The target was a thioredoxin-like fold domain-containing protein from Ignavibacteria.

Target sequence: MTLTLFITDKCPACARVKKQVDDITKKSNDLNLQIENIKDYPQKNLLIVPALYIEDELYAYGDINEKRLLKRIKVKETETAIISKL

Starting minibinder: NSPDEKTLIKMLKKYKKEEPEKFEELKKSVDKLSKEELKDAFFDILKKNPEFIGAPDDEDYTPDKFVKEQKEYGFMYMDNLDFFKEVIKKVIN

This is the structural model for those sequences.
Amino acid sequence: MTLTLFITDKCPACARVKKQVDDITKKSNDLNLQIENIKDYPQKNLLIVPALYIEDELYAYGDINEKRLLKRIKVKETETAIISKL
Amino acid sequence: NSPDEKTLIKMLKKYKKEEPEKFEELKKSVDKLSKEELKDAFFDILKKNPEFIGAPDDEDYTPDKFVKEQKEYGFMYMDNLDFFKEVIKKVIN
């Protein structure tokens, strides 16, 4: 499962959240973290950074609570498993 | 409609349901608002949609503190305010 964090240059909140998400994802072999600069995505319709995506869907803006994030990821994995059995 | 557009519509519909008078004022004035007024409107909408705030129950990152930090450091891509305006206009429910 791929997590994508959008950030920008000279952004203290982005640096803080990058560390938060990096620390969370290092604990799991099943999570792949991508860090992307919003300047490289001029067609993306994103209003604020830092913004974390689970696959192609916005998860949240700002600081990341680990337990809350992992709970959402588990729900999404369960939903994917249900769809694949249909 | 992109996933980001669908998400913003979802936020706006919840905001309209919970703050109907503020939503109608926003929609009426959307083309006249300054960029700062549009940013303020977005943060009001986001405070009504705390599921999109990453740590909303953390005492160090309350919705108000998050909004204050984001106004100071967080918004970096101003061209997307036109996208925000256009989506506001599309919300009719």
């Amino acid at each position: 499962m791929t997590l994508t964090l959008f950030i920008t240059d000279k952004c203290p909140a982005c640096a803080r959240v990058k560390k938060q998400v990096d620390d969370i994802t290092k604990k799991s072999n099943d999570l792949n973290l991508q860090i992307e600069n919003i300047k490289d995505y001029p067609q993306k319709n994103l209003l604020i950074v830092p913004a974390l995506y689970i696959e192609d869907e916005l998860y949240a803006y700002g600081d990341i609570n680990e337990k809350r994030l992992l709970k959402r990821i588990k729900v999404k994995e369960t939903e994917t498993a249900i769809i694949s059995k249909l | 409609n992109s996933p980001d557009e669908k998400t913003l519509i979802k936020m706006l519909k919840k905001y309209k349901k919970e703050e109907p008078e503020k939503f109608e004022e926003l929609k009426k004035s959307v083309d006249k608002l300054s960029k700062e007024e549009l940013k303020d409107a977005f943060f009001d909408i986001l405070k009504k949609n705390p599921e999109f705030i990453g740590a909303p129950d953390d005492e160090d990152y309350t919705p108000d503190k998050f909004v204050k930090e984001q106004k100071e450091y967080g918004f970096m891509y101003m061209d997307n305010l036109d996208f925000f305006k256009e989506v506001i206009k599309k919300v009719i429910n």

Nothing here was measured: the structures were predicted, and every binding outcome was inferred from them.

Glu51Leu/Glu69Leu was predicted to weaken binding greatly relative to the starting design, the initial template. Binder Glu51, in a loop, had only grazed target Tyr59, Arg68 and Arg72, while Glu69 in helix 4 had formed a salt bridge with target Arg16. Removing acids near these arginines may have been costly, but the variant gave no reliable pose to inspect.

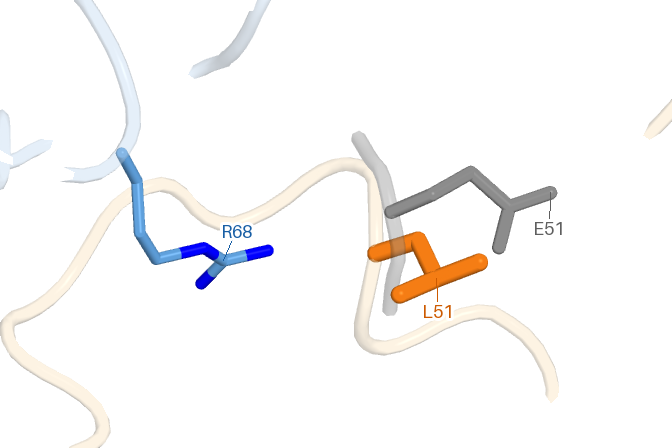
Glu51Leu near target Arg68, with the old side chain gray, the new one orange and the target blue. In every panel, a dashed line is a polar contact in that particular model; the text follows the consensus of the predictions, so the two can differ.

Asp4Tyr/Gln70Trp ranked lower than the template. In binder helix 1, Asp4 had made a salt bridge with target Lys44 and a hydrogen bond to Tyr53; tyrosine instead packed against these residues, Phe6 and Leu46. Trp70 gained packing on target Ala13, Pro50 and Gly62, but binder Asn80 lost its hydrogen bond to the Lys44 backbone. Added bulk apparently did not repay the lost polar contacts.

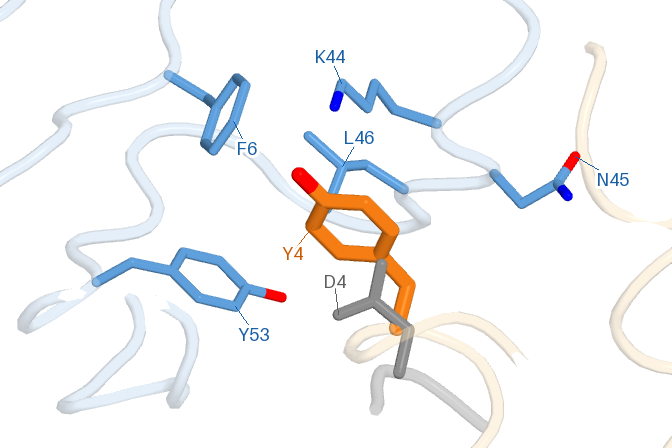
Asp4Tyr among target Phe6, Lys44, Asn45, Leu46 and Tyr53.

Asp4Ser/Tyr73Lys was expected to hurt. Serine bonded to the backbone of target Asn45 but gave up Lys44 and Tyr53, and Lys73 lacked the tyrosine's faint contact with target Cys11 and Pro12. The hydrogen bond from binder Asn80 disappeared again.

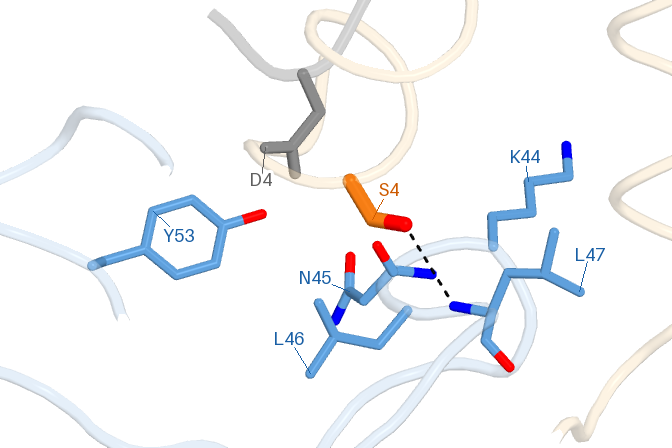
Asp4Ser with target Lys44, Asn45, Leu46, Leu47 and Tyr53.

Gly54Ile was computed to be highly unfavorable. This loop glycine had paired backbone to backbone with target Tyr61. Isoleucine lay against target Tyr59, Ala60, Asp63, Ile64 and Asn65, but that pairing vanished, as did the one between binder Ala55 and target Asp63. A branched side chain probably kept the backbones apart.

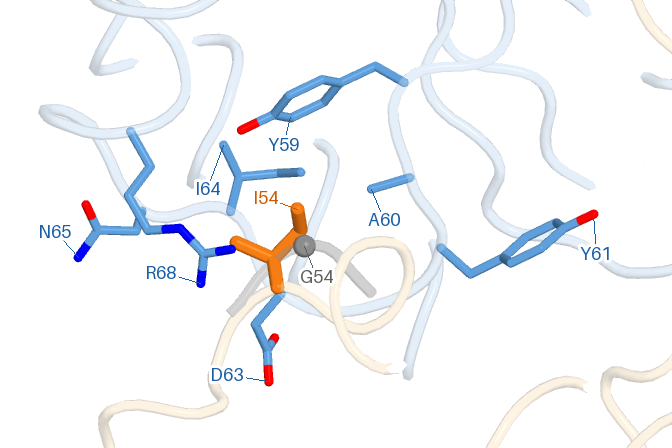
Gly54Ile beside target Tyr59, Ala60, Tyr61, Asp63, Ile64 and Asn65.

Asp4Thr/Phe75Ala was predicted to be deleterious. Threonine kept the hydrogen bond to target Tyr53 but not the Lys44 salt bridge, and binder Asn80 again let go of the Lys44 backbone. Position 75 made only glancing contacts before and after. Neither substitution could be blamed alone.

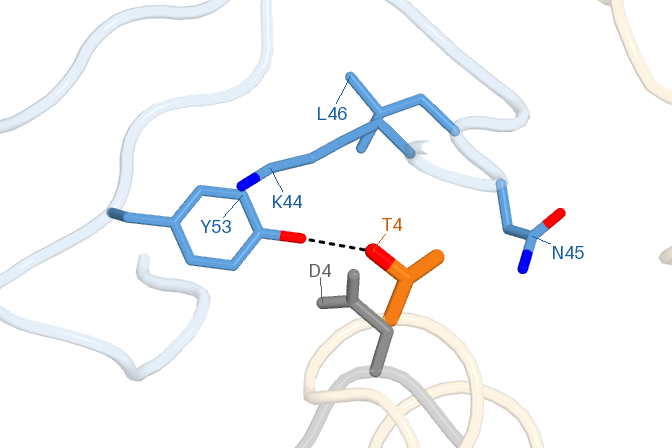
Asp4Thr facing target Lys44, Asn45, Leu46 and Tyr53.

Tyr73His was predicted to strengthen binding and became the template. Where tyrosine in helix 4 had merely brushed target Cys11 and Pro12, histidine made a backbone-to-backbone hydrogen bond with Ala13. Binder Gln70 gained a hydrogen bond to the target Val49 backbone, and binder Tyr77 one to target Thr8. The smaller ring may have let this whole segment settle closer.

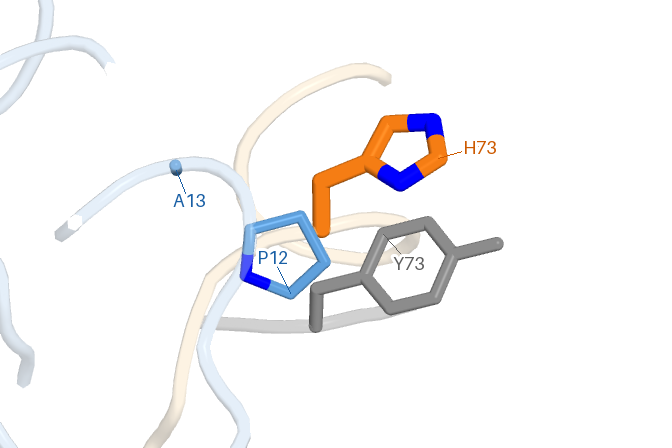
Tyr73His next to target Pro12 and Ala13.

Phe42Tyr/Ile53Trp ranked below the new template. In helix 3, Tyr42 still rested on target Leu47 and Ile48 but exchanged packing on Tyr61 for a hydrogen bond, while loop position 53 remained marginal. Binder Leu8 lost target Leu47, and binder Gln70 lost both its packing on Ile48 and its bond to Val49. A hydroxyl may have suited this hydrophobic patch poorly, though the tryptophan could also have been responsible.

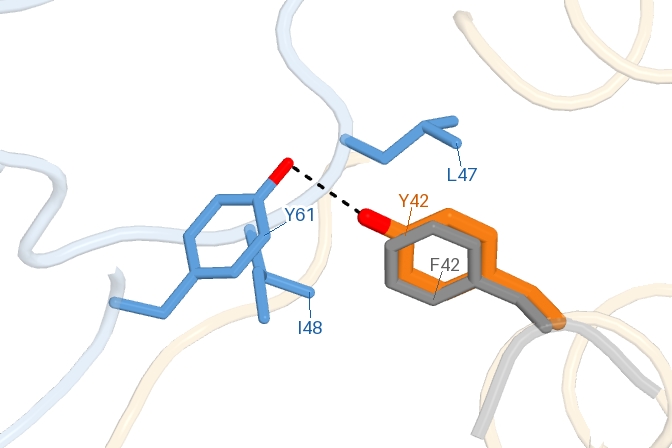
Phe42Tyr against target Leu47, Ile48 and Tyr61.

Glu51Ile was expected to hurt binding. The loop residue lost its faint contacts with target Arg68 and Arg72, suggesting a role for its charge. Farther away, binder Gln70 lost its hold and His73 its backbone bond, although Met78 gained packing on target Leu47. The local contacts did not explain these distant shifts.

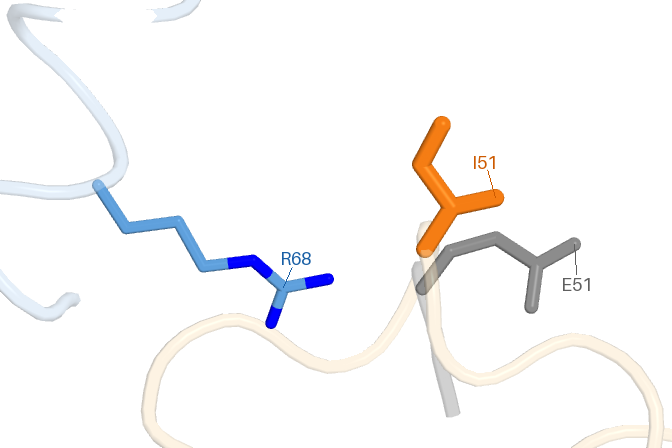
Glu51Ile near target Arg68.

Glu69Ile was computed to be unfavorable. The salt bridge to target Arg16 gave way to slight contact with Arg16 and Asp63, and binder Tyr77 lost its bond to target Thr8. As the earlier leucine variant had hinted, an aliphatic side chain seemed a poor partner for this arginine.

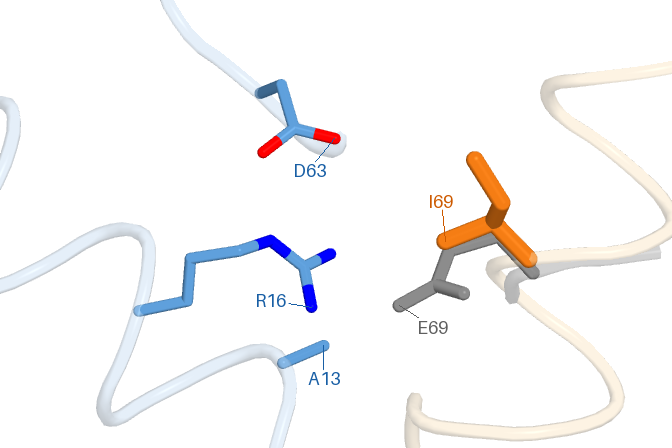
Glu69Ile with target Ala13, Arg16 and Asp63.

Leu81Ser ranked lower. Leucine in helix 5 had only skimmed target Leu47, and serine made no lasting contact. Binder Phe75 gained packing, but the Glu69 salt bridge and the Gln70 contacts were lost, so the leucine may have helped position helix 4 from within the binder.

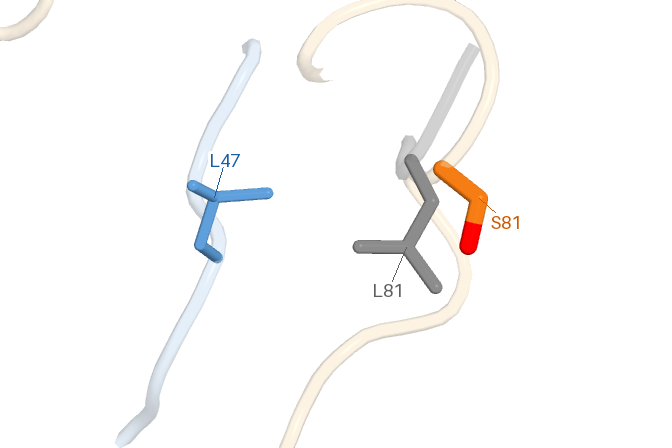
Leu81Ser near target Leu47.

For Gly54Pro/Met76Leu, the prediction was much weaker binding, with no dependable pose. In the template, Gly54 had paired with target Tyr61 and loop residue Met76 had leaned on target Ile48. Proline lacks an amide hydrogen and restricts the backbone, so the result fit a need for glycine, although Met76Leu may have contributed.

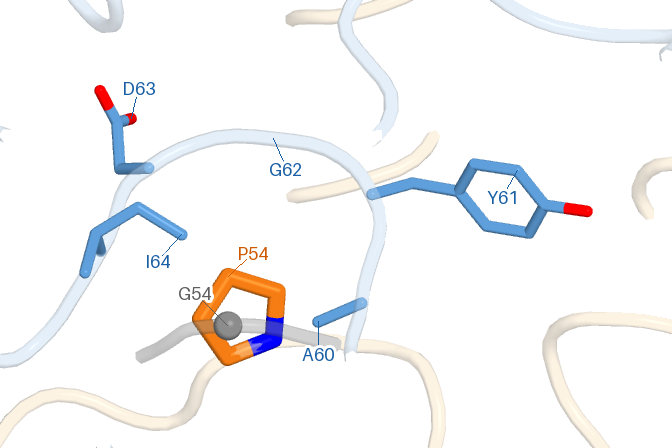
Gly54Pro along target Ala60 through Ile64.

Phe75Glu was predicted to be deleterious. In this template the loop phenylalanine had packed against target Thr8 and Val49 and paired with the Val49 backbone. Glutamate made only fleeting contacts, and the hydrogen bonds from binder Gln70 and His73 also went. The ring probably anchored this segment on a surface ill suited to a charge.

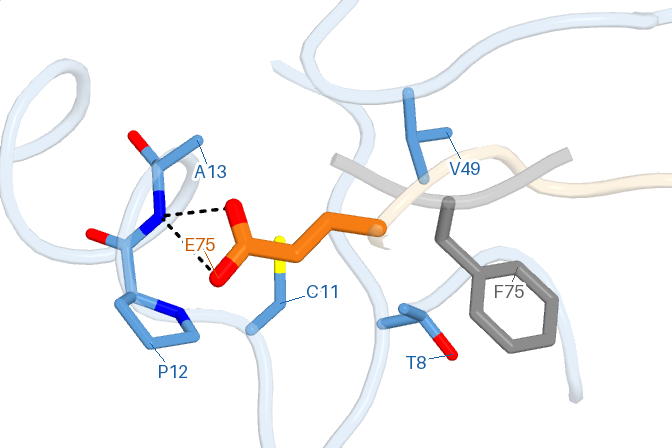
Phe75Glu among target Thr8, Cys11, Pro12, Ala13 and Val49.

Phe66Ser/Tyr77Trp was predicted to weaken binding. Serine in helix 4 abandoned the packing on target Tyr61 and Gly62. Loop residue Tyr77 had engaged target Thr8, Ile38, Val49 and the Leu47 backbone, whereas tryptophan rested only on Ile48. The binder's Glu69 salt bridge also broke, and the two substitutions' effects could not be separated.

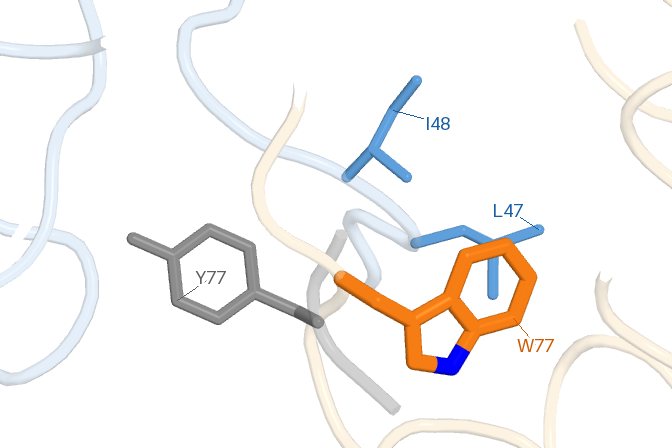
Tyr77Trp with target Leu47 and Ile48, the old binder overlaid on the new pose.

Asp4Asn was predicted to be neutral, and the template kept aspartate. Asparagine lost the salt bridge to target Lys44 but packed against and hydrogen-bonded to both Asn45 and Tyr53. Binder Ser2 and Asn80 gained hydrogen bonds, while Tyr77 lost one. The charge thus seemed dispensable when other polar contacts compensated.

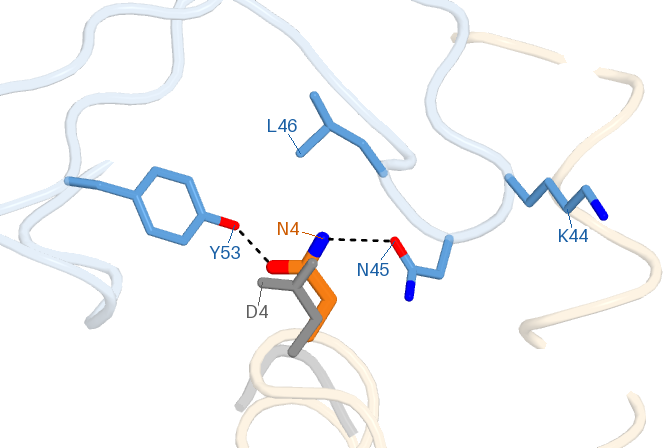
Asp4Asn facing target Lys44, Asn45, Leu46 and Tyr53.

Asp57Tyr ranked lower than the template. Neither residue at this loop position touched the target consistently, yet binder Leu8 and Gln70 lost their contacts. The interface offered no direct explanation.

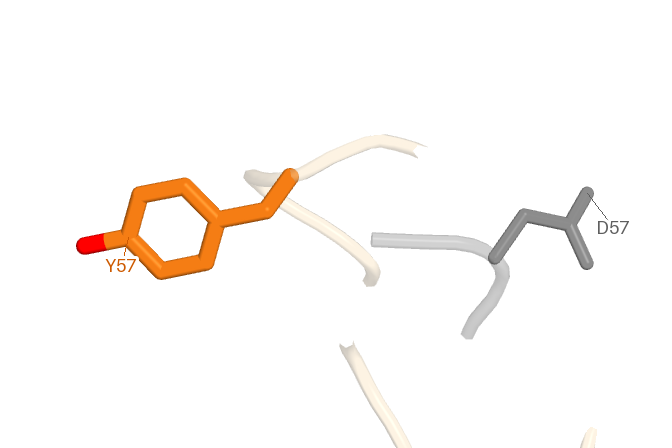
Asp57Tyr, with the old binder overlaid on the new pose and no target residue near enough to draw.

Ser2Asn/Tyr77Gln ranked higher and was carried forward as the template. Asn2 lightly touched target Asn45, where serine had made no stable contact. Gln77 kept the backbone pairing with target Leu47 while shedding the tyrosine's contacts with Thr8, Ile38 and Val49. Binder Asp4 shifted its packing from target Tyr53 to Lys44 and Asn45, and binder Met11 reached target Tyr61. Better seating of helix 1 may explain the gain, but neither substitution was tested alone.

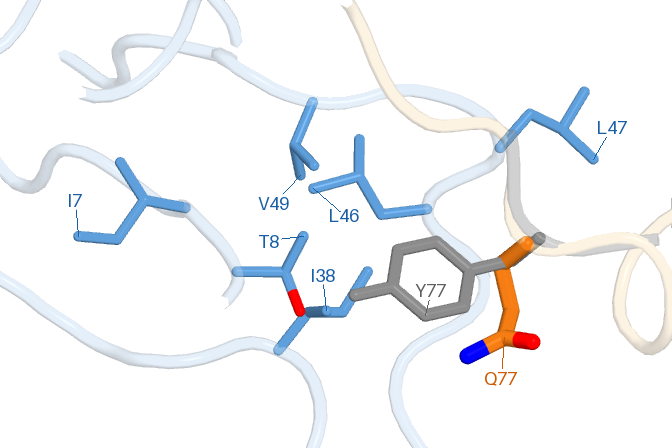
Tyr77Gln among target Ile7, Thr8, Ile38, Leu46, Leu47 and Val49.

The best design overall carried Ser2Asn/Tyr73His/Tyr77Gln, ranked higher than the start and had a confidently predicted interface.

Final sequence: NNPDEKTLIKMLKKYKKEEPEKFEELKKSVDKLSKEELKDAFFDILKKNPEFIGAPDDEDYTPDKFVKEQKEHGFMQMDNLDFFKEVIKKVIN

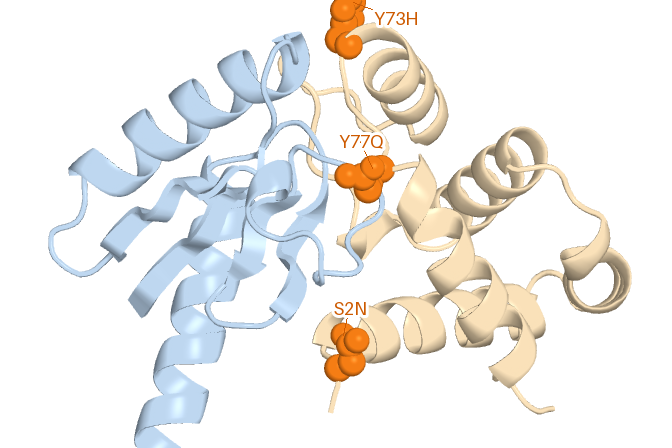
The final complex, with the target pale blue, the binder pale orange and the substituted side chains as orange spheres.

Taken together, the predictions favored a binder that paired with the target's exposed backbone: binder Phe52 and Gly54 with target Tyr61, Ala55 with Asp63, His73 with Ala13, Phe75 with Val49, and Gln77 with Leu47. Around these bonds, hydrophobic binder residues, including Phe42, Phe43, Leu46, Phe66, Met76 and Phe84, covered target Leu47, Ile48 and Tyr61. The preferred binder residues were glycine at 54, histidine over tyrosine at 73, phenylalanine at 75, glutamate at 69 opposite target Arg16, and aspartate or asparagine at 4. The predictions argued against bulk at 54, an acid at 75 and aliphatic replacements for Glu51 or Glu69. They also advised care at positions 57 and 81, where substitutions with little or no target contact of their own still dislodged binder Gln70 from the target.